Binder design review: prefoldin subunit alpha

The target is prefoldin subunit alpha from Candidatus Aenigmatarchaeota archaeon.

Target sequence: MEEKEREAIIQYSHLQAKLEALLKEREEILEKIEEISDTISSLEELRENVDSLFSIGSGVYCKGKITEEKFLVNIGAGVLLELDKKKASEILSKRIDILRKATSEIDKEISNIVSQQERLAEVIRRVRK

Starting minibinder sequence: SRRYAFDLDGDDAEFAAMFELPDELDLDLAAEAHDIVERYFGAPVTAEPVEIRGRPRIIFRLQ

Co-folded model of the target and the binder:
Amino acid sequence: MEEKEREAIIQYSHLQAKLEALLKEREEILEKIEEISDTISSLEELRENVDSLFSIGSGVYCKGKITEEKFLVNIGAGVLLELDKKKASEILSKRIDILRKATSEIDKEISNIVSQQERLAEVIRRVRK
Amino acid sequence: SRRYAFDLDGDDAEFAAMFELPDELDLDLAAEAHDIVERYFGAPVTAEPVEIRGRPRIIFRLQ
Repeated sequence: MEEKEREAIIQYSHLQAKLEALLKEREEILEKIEEISDTISSLEELRENVDSLFSIGSGVYCKGKITEEKFLVNIGAGVLLELDKKKASEILSKRIDILRKATSEIDKEISNIVSQQERLAEVIRRVRK
Repeated sequence: SRRYAFDLDGDDAEFAAMFELPDELDLDLAAEAHDIVERYFGAPVTAEPVEIRGRPRIIFRLQ
């Protein structure tokens, strides 16, 4: 009885650590999705020759205007794709779809862990009685 | 070749995997990237080698 309780408590604790790591990963992916969504919105708003602010990074902005509605999309390995708004948005939306699928897989694993923890909590409650 | 003052440094691993590109691309082997991009879009593209912040890059454009 005491050994069963000890084993269940240890396993519950290991599952809790894994759960916390998965929740953090899920949050990071959701932040990436929001960032990409904001980029898509910015692409839809940009127009040729309209005064705009462009982020250089670290809170620094420069004033400017785009000279054409063509955008360079970095896809890695030193490759850029020159695309119009529609195609650039479509590629970014596909990236969001990939990230959403990743969150769906994380959610399945979280659900499994929560179910296991619920069963362990019942074991612990029964032993203590 | 055209030169640009700014470069968005860094790759998104999930995005690069979508295109199945190698981790590094030799510009002498740019034909492989050309084929991958044309296959993805199902349409011909043109290639323009450029230099961005002293680094060689390739821009592909849909026809």

All structures and effects on binding are computed predictions, and none has been measured.

1. The predicted affinity of the L62V variant, set against the starting design, comes out about even. Leu62, on the binder's second strand, rests against target Lys87, whereas the shorter valine only grazes target Glu82 and Leu83. The lysine contact therefore seems to contribute little. The starting design remains the current lead.

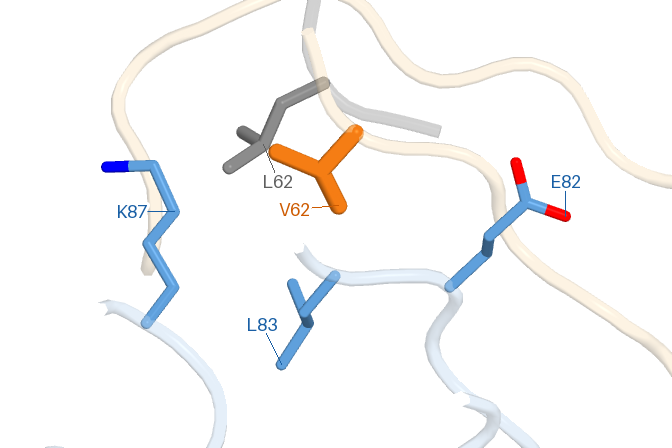
Binder mutation L62V, with the old side chain in gray, the new one in orange and target Glu82, Leu83 and Lys87 in blue. These views use one predicted model apiece and draw its polar contacts as dashes; a bond that most other predictions lack is treated as absent in the text.

2. Binding after A16F and L29P together is predicted to be stronger. Ala16, in the binder's first helix, only brushes target Ile75, and its replacement has no stable partner; neither does leucine or proline at position 29 in the second helix. The binder shifts, and its Phe15 gains a backbone hydrogen bond to target Ile75, while some packing on target Asn74, Ile75 and Leu81 disappears. The benefit may be indirect, and this variant cannot assign it to either mutation. Both are carried forward.

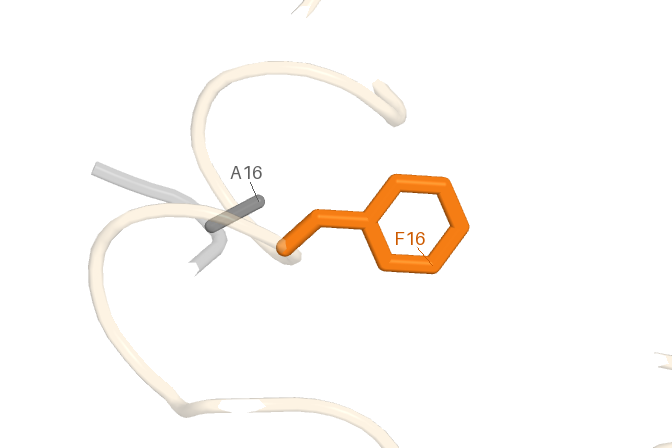
Binder mutation A16F, with the old binder overlaid on the new pose and no target residue near enough to draw.

3. Against the target, F15I is predicted to make a worse binder than the current lead. Phe15, in the binder's first helix, lies against target Ile75, Ala77 and Val79 as well as making its backbone hydrogen bond. With isoleucine, the complex cannot be modelled reliably. A smaller, branched side chain may cover this nonpolar patch less well than a flat ring.

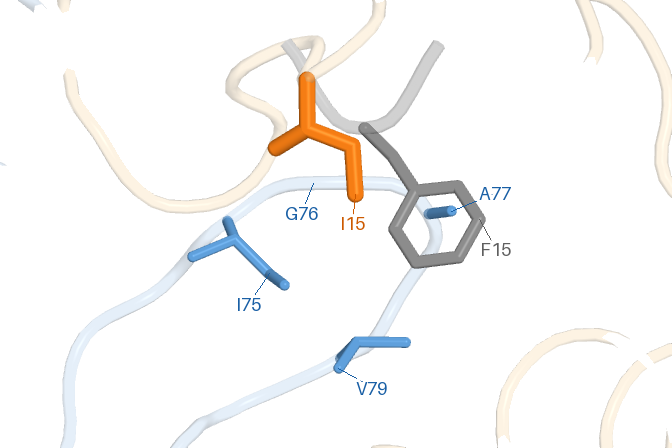
Binder mutation F15I beside target Ile75, Gly76, Ala77 and Val79.

4. Computed affinity following F19L, with the current lead as reference, is roughly maintained. Leucine at this first-helix position meets target Ile75 just as phenylalanine does, and binder Tyr4 and Met18 pick up additional packing. A nonpolar side chain seems sufficient here without being aromatic. The current lead keeps Phe19.

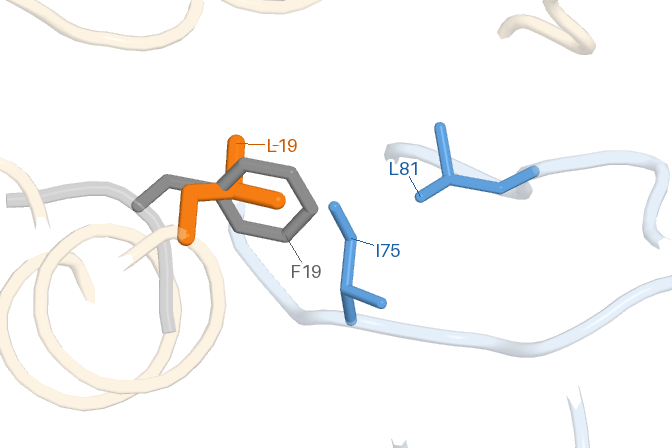
Binder mutation F19L near target Ile75 and Leu81, with the old binder overlaid on the new pose.

5. The modelled affinity of the R61N variant comes out behind the current lead. Arg61, on the binder's second strand, lies along target Glu82 and forms a salt bridge with it. Asparagine is short and neutral, and the variant finds no dependable placement on the target. Loss of the charge pair is a plausible cause.

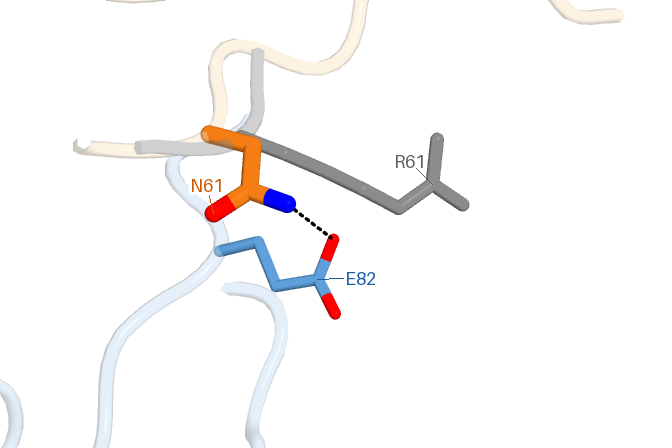
Binder mutation R61N beside target Glu82.

6. Binding after R61E is expected to be weaker. The glutamate still touches target Glu82, but now sets two negative charges side by side. The binder moves and loses the backbone hydrogen bond from its Phe15, although it gains other contacts. Together with R61N, this suggests that the position needs arginine's positive charge, with packing alone being insufficient. Binder Arg61 stays.

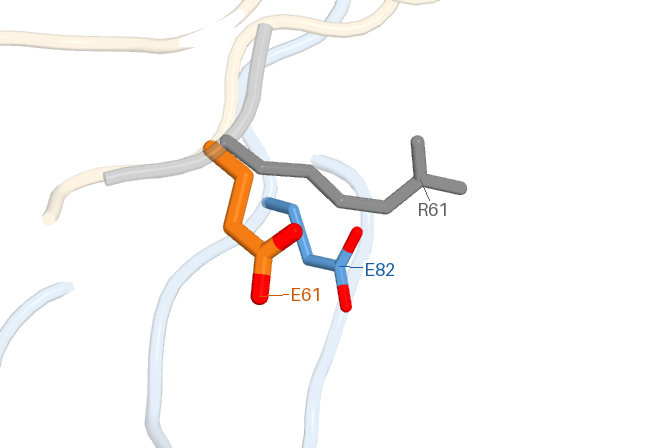
Binder mutation R61E beside target Glu82.

7. Against the target, D9H with I58S makes for a worse binder in the prediction. Binder loop position 9 trades a glancing contact with target Asn74 for one with target Glu35. On the binder's second strand, Ser58 keeps the backbone hydrogen bonds to target Gly78 and Leu80, but the pose changes and first-helix contacts rearrange. Serine may support the strand less well than isoleucine, though the two mutations cannot be separated. Neither is kept.

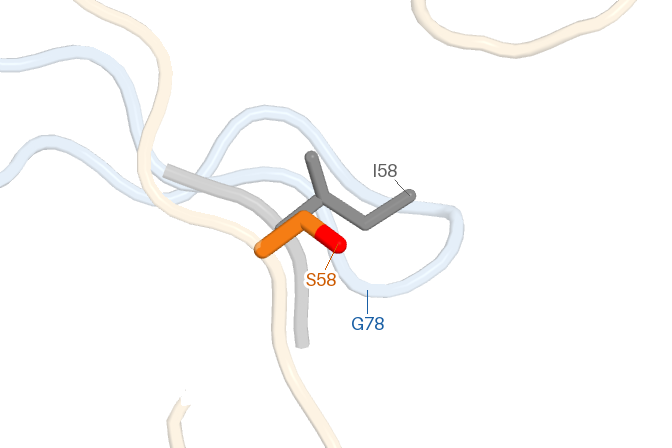
Binder mutation I58S beside target Gly78.

8. Predicted affinity following F41L holds at about the level of the current lead. Phe41, in the binder's second helix, sits against target Leu81 and Leu83, while leucine only just reaches the latter. The binder repositions, bringing its Phe6 to target Ile56 and its Met18 backbone to target Lys94. These contacts may offset the lost packing. The mutation is not retained.

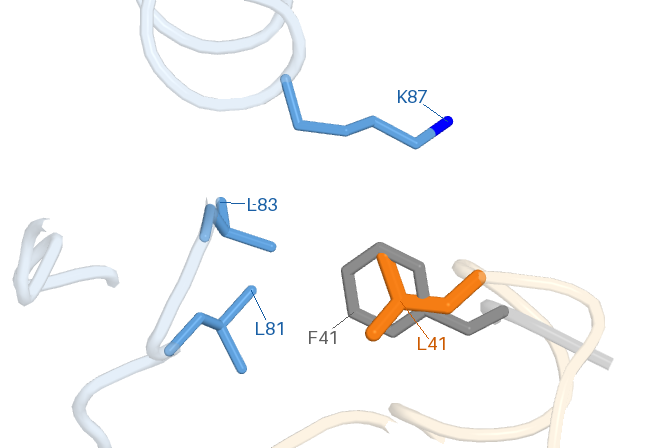
Binder mutation F41L near target Leu81, Leu83 and Lys87.

9. The computed affinity of the R57H variant comes out roughly level with the current lead. Arg57, on the binder's second strand, contacts target Gly78 and makes no salt bridge. Histidine keeps that contact and also reaches target Leu80. The positive charge appears dispensable, but the added packing brings no clear benefit, and histidine is not adopted.

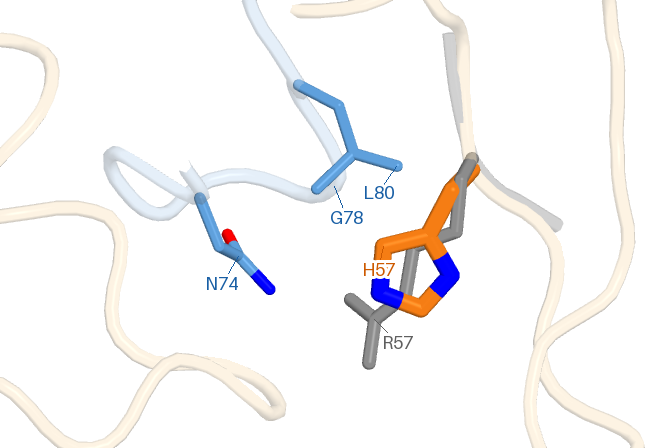
Binder mutation R57H near target Asn74, Gly78 and Leu80.

10. Binding after F19Y is predicted to be weaker. Binder Phe19 leans on target Ile75, and adding a hydroxyl leaves the arrangement of the complex uncertain. Since leucine is tolerated here, the likely problem is a polar group, or its extra length, in a nonpolar contact. The current lead is unchanged.

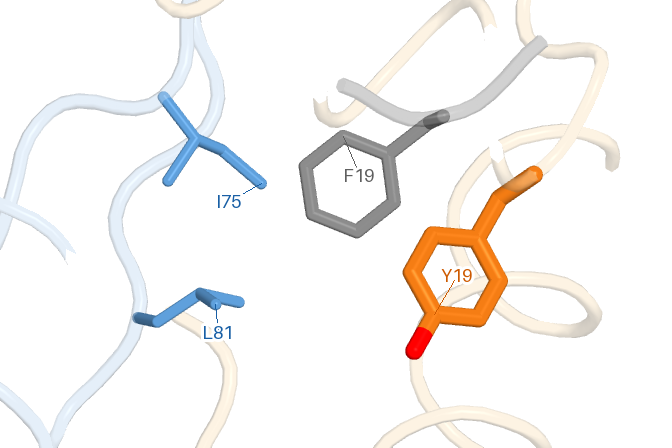
Binder mutation F19Y near target Ile75 and Leu81.

11. Against the target, Y4I with D9S is expected to make a poorer binder. Both are binder loop positions: Tyr4 has no lasting target contact in the current lead, and Asp9 merely skims target Asn74. The variant yields no trustworthy model of the complex. These sparse contacts do not explain the result, and both mutations are dropped.

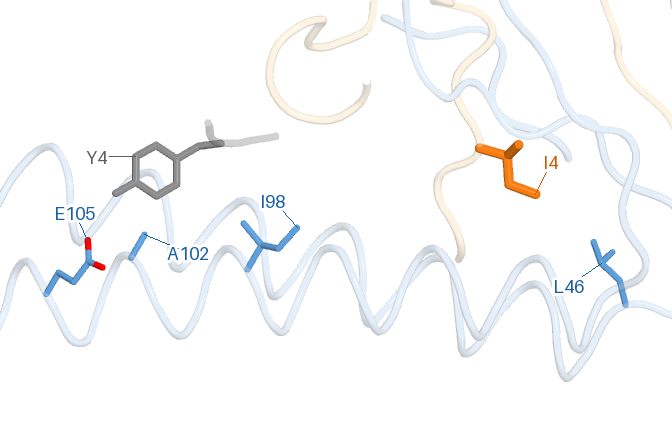
Binder mutation Y4I near target Leu46, Ile98, Ala102 and Glu105, with the variant overlaid on the earlier pose.

12. Modelled affinity following R57Y, with the current lead as reference, increases. Tyrosine covers target Gly78 and Leu80, where arginine meets only the glycine. Binder Asp12 gains packing on target Ala77 and binder Met18 on target Ile75 and Leu81, while binder Phe41 leaves that leucine. Histidine at position 57 reaches the same target residues without a gain, so tyrosine's larger ring or its preference for strands may be what matters. This variant becomes the current lead.

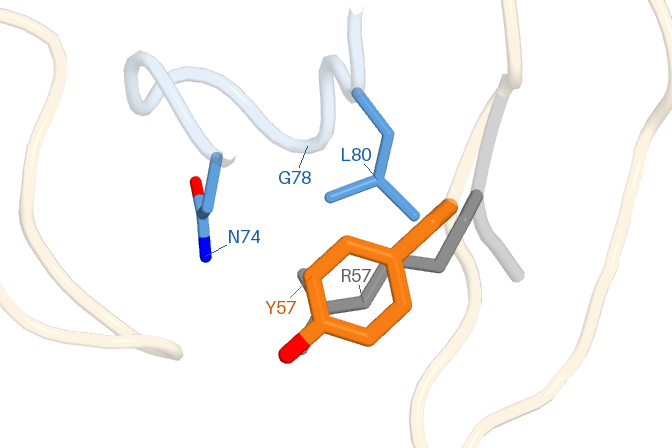
Binder mutation R57Y near target Asn74, Gly78 and Leu80.

13. The predicted affinity of the F6I variant falls behind the current lead. In this pose, binder loop residue Phe6 nestles against target Lys32, Arg95 and Leu99, whereas isoleucine holds no consistent contact. The ring probably spans the leucine and the long stems of the charged side chains in a way the shorter residue cannot. Binder Phe6 stays.

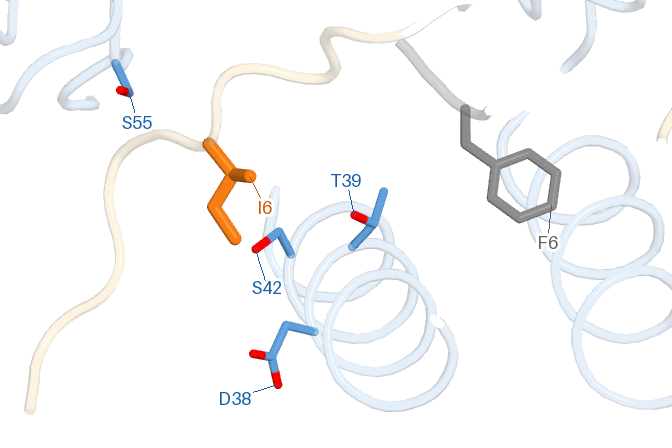
Binder mutation F6I near target Asp38, Thr39, Ser42 and Ser55, with the old binder overlaid on the new pose.

14. Binding after D11L and D12M is computed to be weaker. In the binder's first helix, Asp11 lightly touches target Gly76 and Ala77, and Asp12 rests on that alanine. Binder Leu11 finds no regular partner, and Met12 only grazes target Ile75. The pose moves, costing binder Glu14 its salt bridge and binder Phe15 its backbone hydrogen bond. The added hydrophobic surface seems to find little to cover, and neither mutation is kept.

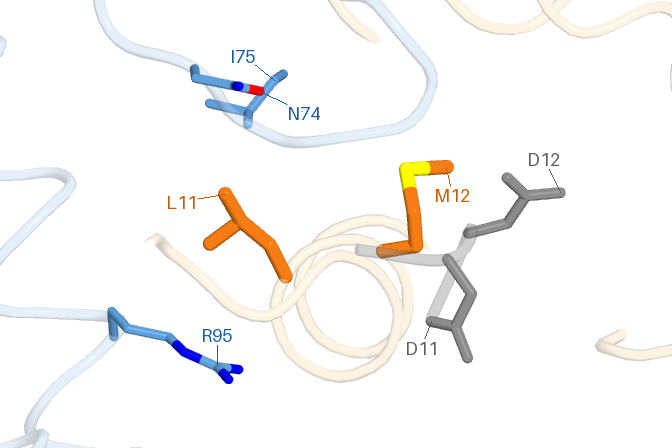
Binder mutations D11L and D12M near target Asn74, Ile75 and Arg95, with the old binder overlaid on the new pose.

15. Against the target, E14Q with I58S is predicted to give a worse binder. In the binder's first helix, Gln14 preserves glutamate's packing on target Ile75 but loses the salt bridge to target Arg95. Binder Ser58 again retains its backbone hydrogen bonds. Both variants containing I58S fare worse, which casts suspicion on serine, but the lost charge could also be responsible here. The current lead stands.

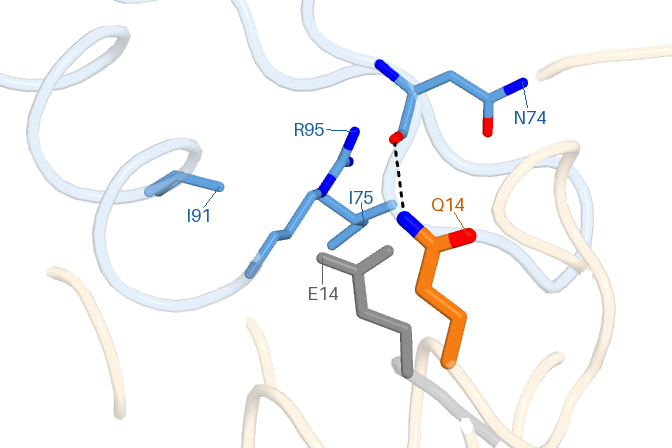
Binder mutation E14Q near target Asn74, Ile75, Ile91 and Arg95.

16. Predicted affinity following P29L increases greatly over the current lead. The mutation restores the original leucine in the binder's second helix, and both residues contact target Ala77. The binder settles differently: its Phe15 now meets target Leu81 and Ile91 and its Leu8 reaches target Ile98, while its Asp12 and Glu14 lose contacts, including the salt bridge. Proline lacks the backbone amide hydrogen used in helical bonding, so leucine may allow a better-fitting helix. The result also hints that A16F drove the gain in variant 2. This variant becomes the current lead.

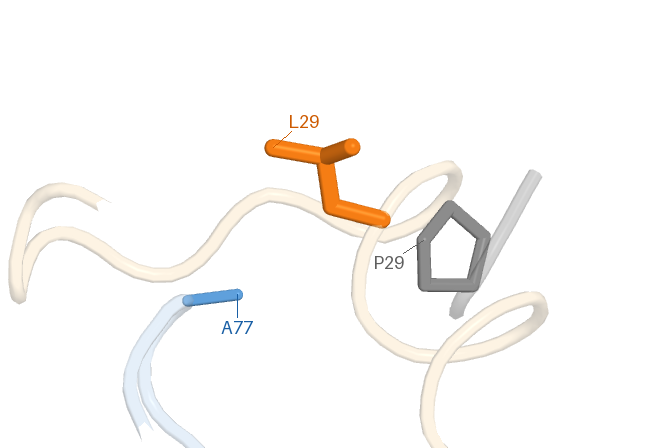
Binder mutation P29L beside target Ala77.

17. The modelled affinity of the F60L variant comes out about even with the current lead. On the binder's second strand, leucine gives up phenylalanine's contact with target Leu81 but keeps the packing on target Val79 and the backbone hydrogen bonds to target Leu80 and Glu82. Strand pairing may matter more here than ring size. The mutation is not carried forward.

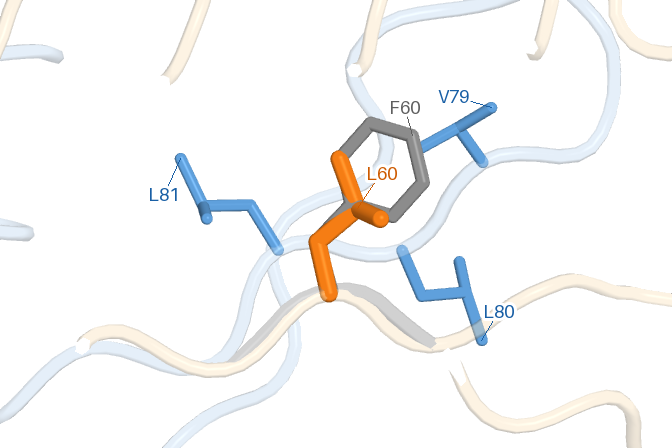
Binder mutation F60L near target Val79, Leu80 and Leu81.

18. Binding after F6H is predicted to be much the same. Binder Phe6 now lies against only target Glu105, and histidine makes no persistent contact. The contrast with F6I probably reflects the changed pose, in which this loop residue has less packing to lose. The current lead keeps phenylalanine.

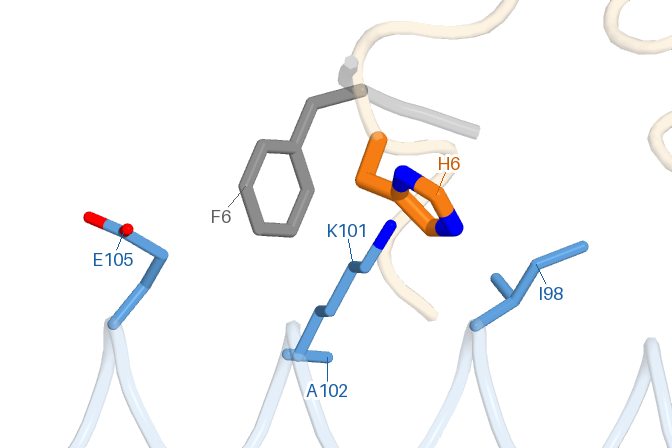
Binder mutation F6H near target Ile98, Lys101, Ala102 and Glu105.

19. Against the target, L8A makes for an essentially unchanged binder in the prediction. Trimming this loop residue removes its contact with target Ile98, and binder Tyr4 also comes away from target Ile98 and Ala102. The loop's packing thus appears secondary in this pose. The mutation is not kept.

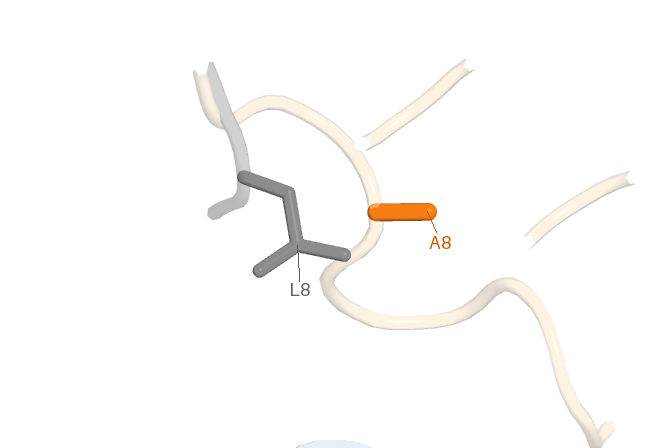
Binder mutation L8A, with the old binder overlaid on the new pose and no target residue near enough to draw.

The best design overall is variant 16, which differs from the start by A16F and R57Y. It is predicted to bind far better, and its interface is modelled with confidence.

Final sequence: SRRYAFDLDGDDAEFFAMFELPDELDLDLAAEAHDIVERYFGAPVTAEPVEIRGRPYIIFRLQ

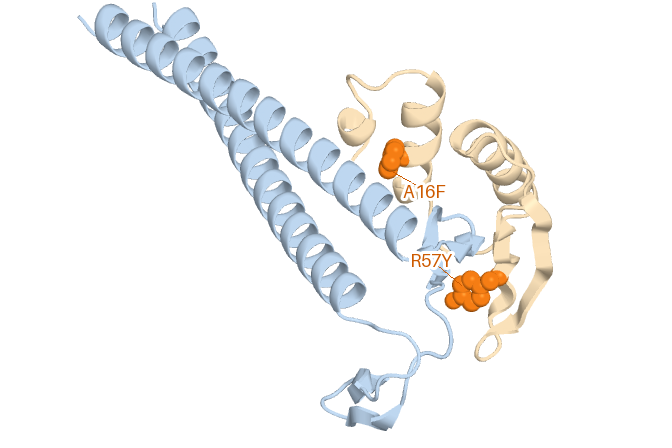
The final complex, with the target in pale blue, the binder in pale orange and side chains that differ from the start as orange spheres.

The predictions favor a binder that pairs a strand with target Gly78, Leu80 and Glu82 through the backbone of binder positions 58 and 60. Along that strand, they favor tyrosine at 57 over target Gly78 and Leu80, a nonpolar residue at 60 against target Val79, and arginine at 61 opposite target Glu82. Isoleucine is the safer choice at 58, although it is never changed alone.

They also favor large nonpolar side chains on the binder's first helix. In the final model, binder Phe15 covers target Leu81 and Ile91, binder Phe16 meets target Ile91, Lys94, Arg95 and Ile98, and binder Phe19 meets target Val73, Ile75, Ile91 and Arg95. Leucine at 19 is tolerated in an earlier pose, and binder positions 8, 41, 60 and 62 each accept a smaller nonpolar residue where tested. The binder changes to avoid are proline in place of leucine at 29, isoleucine at 15, tyrosine at 19, and asparagine or a negative charge at 61.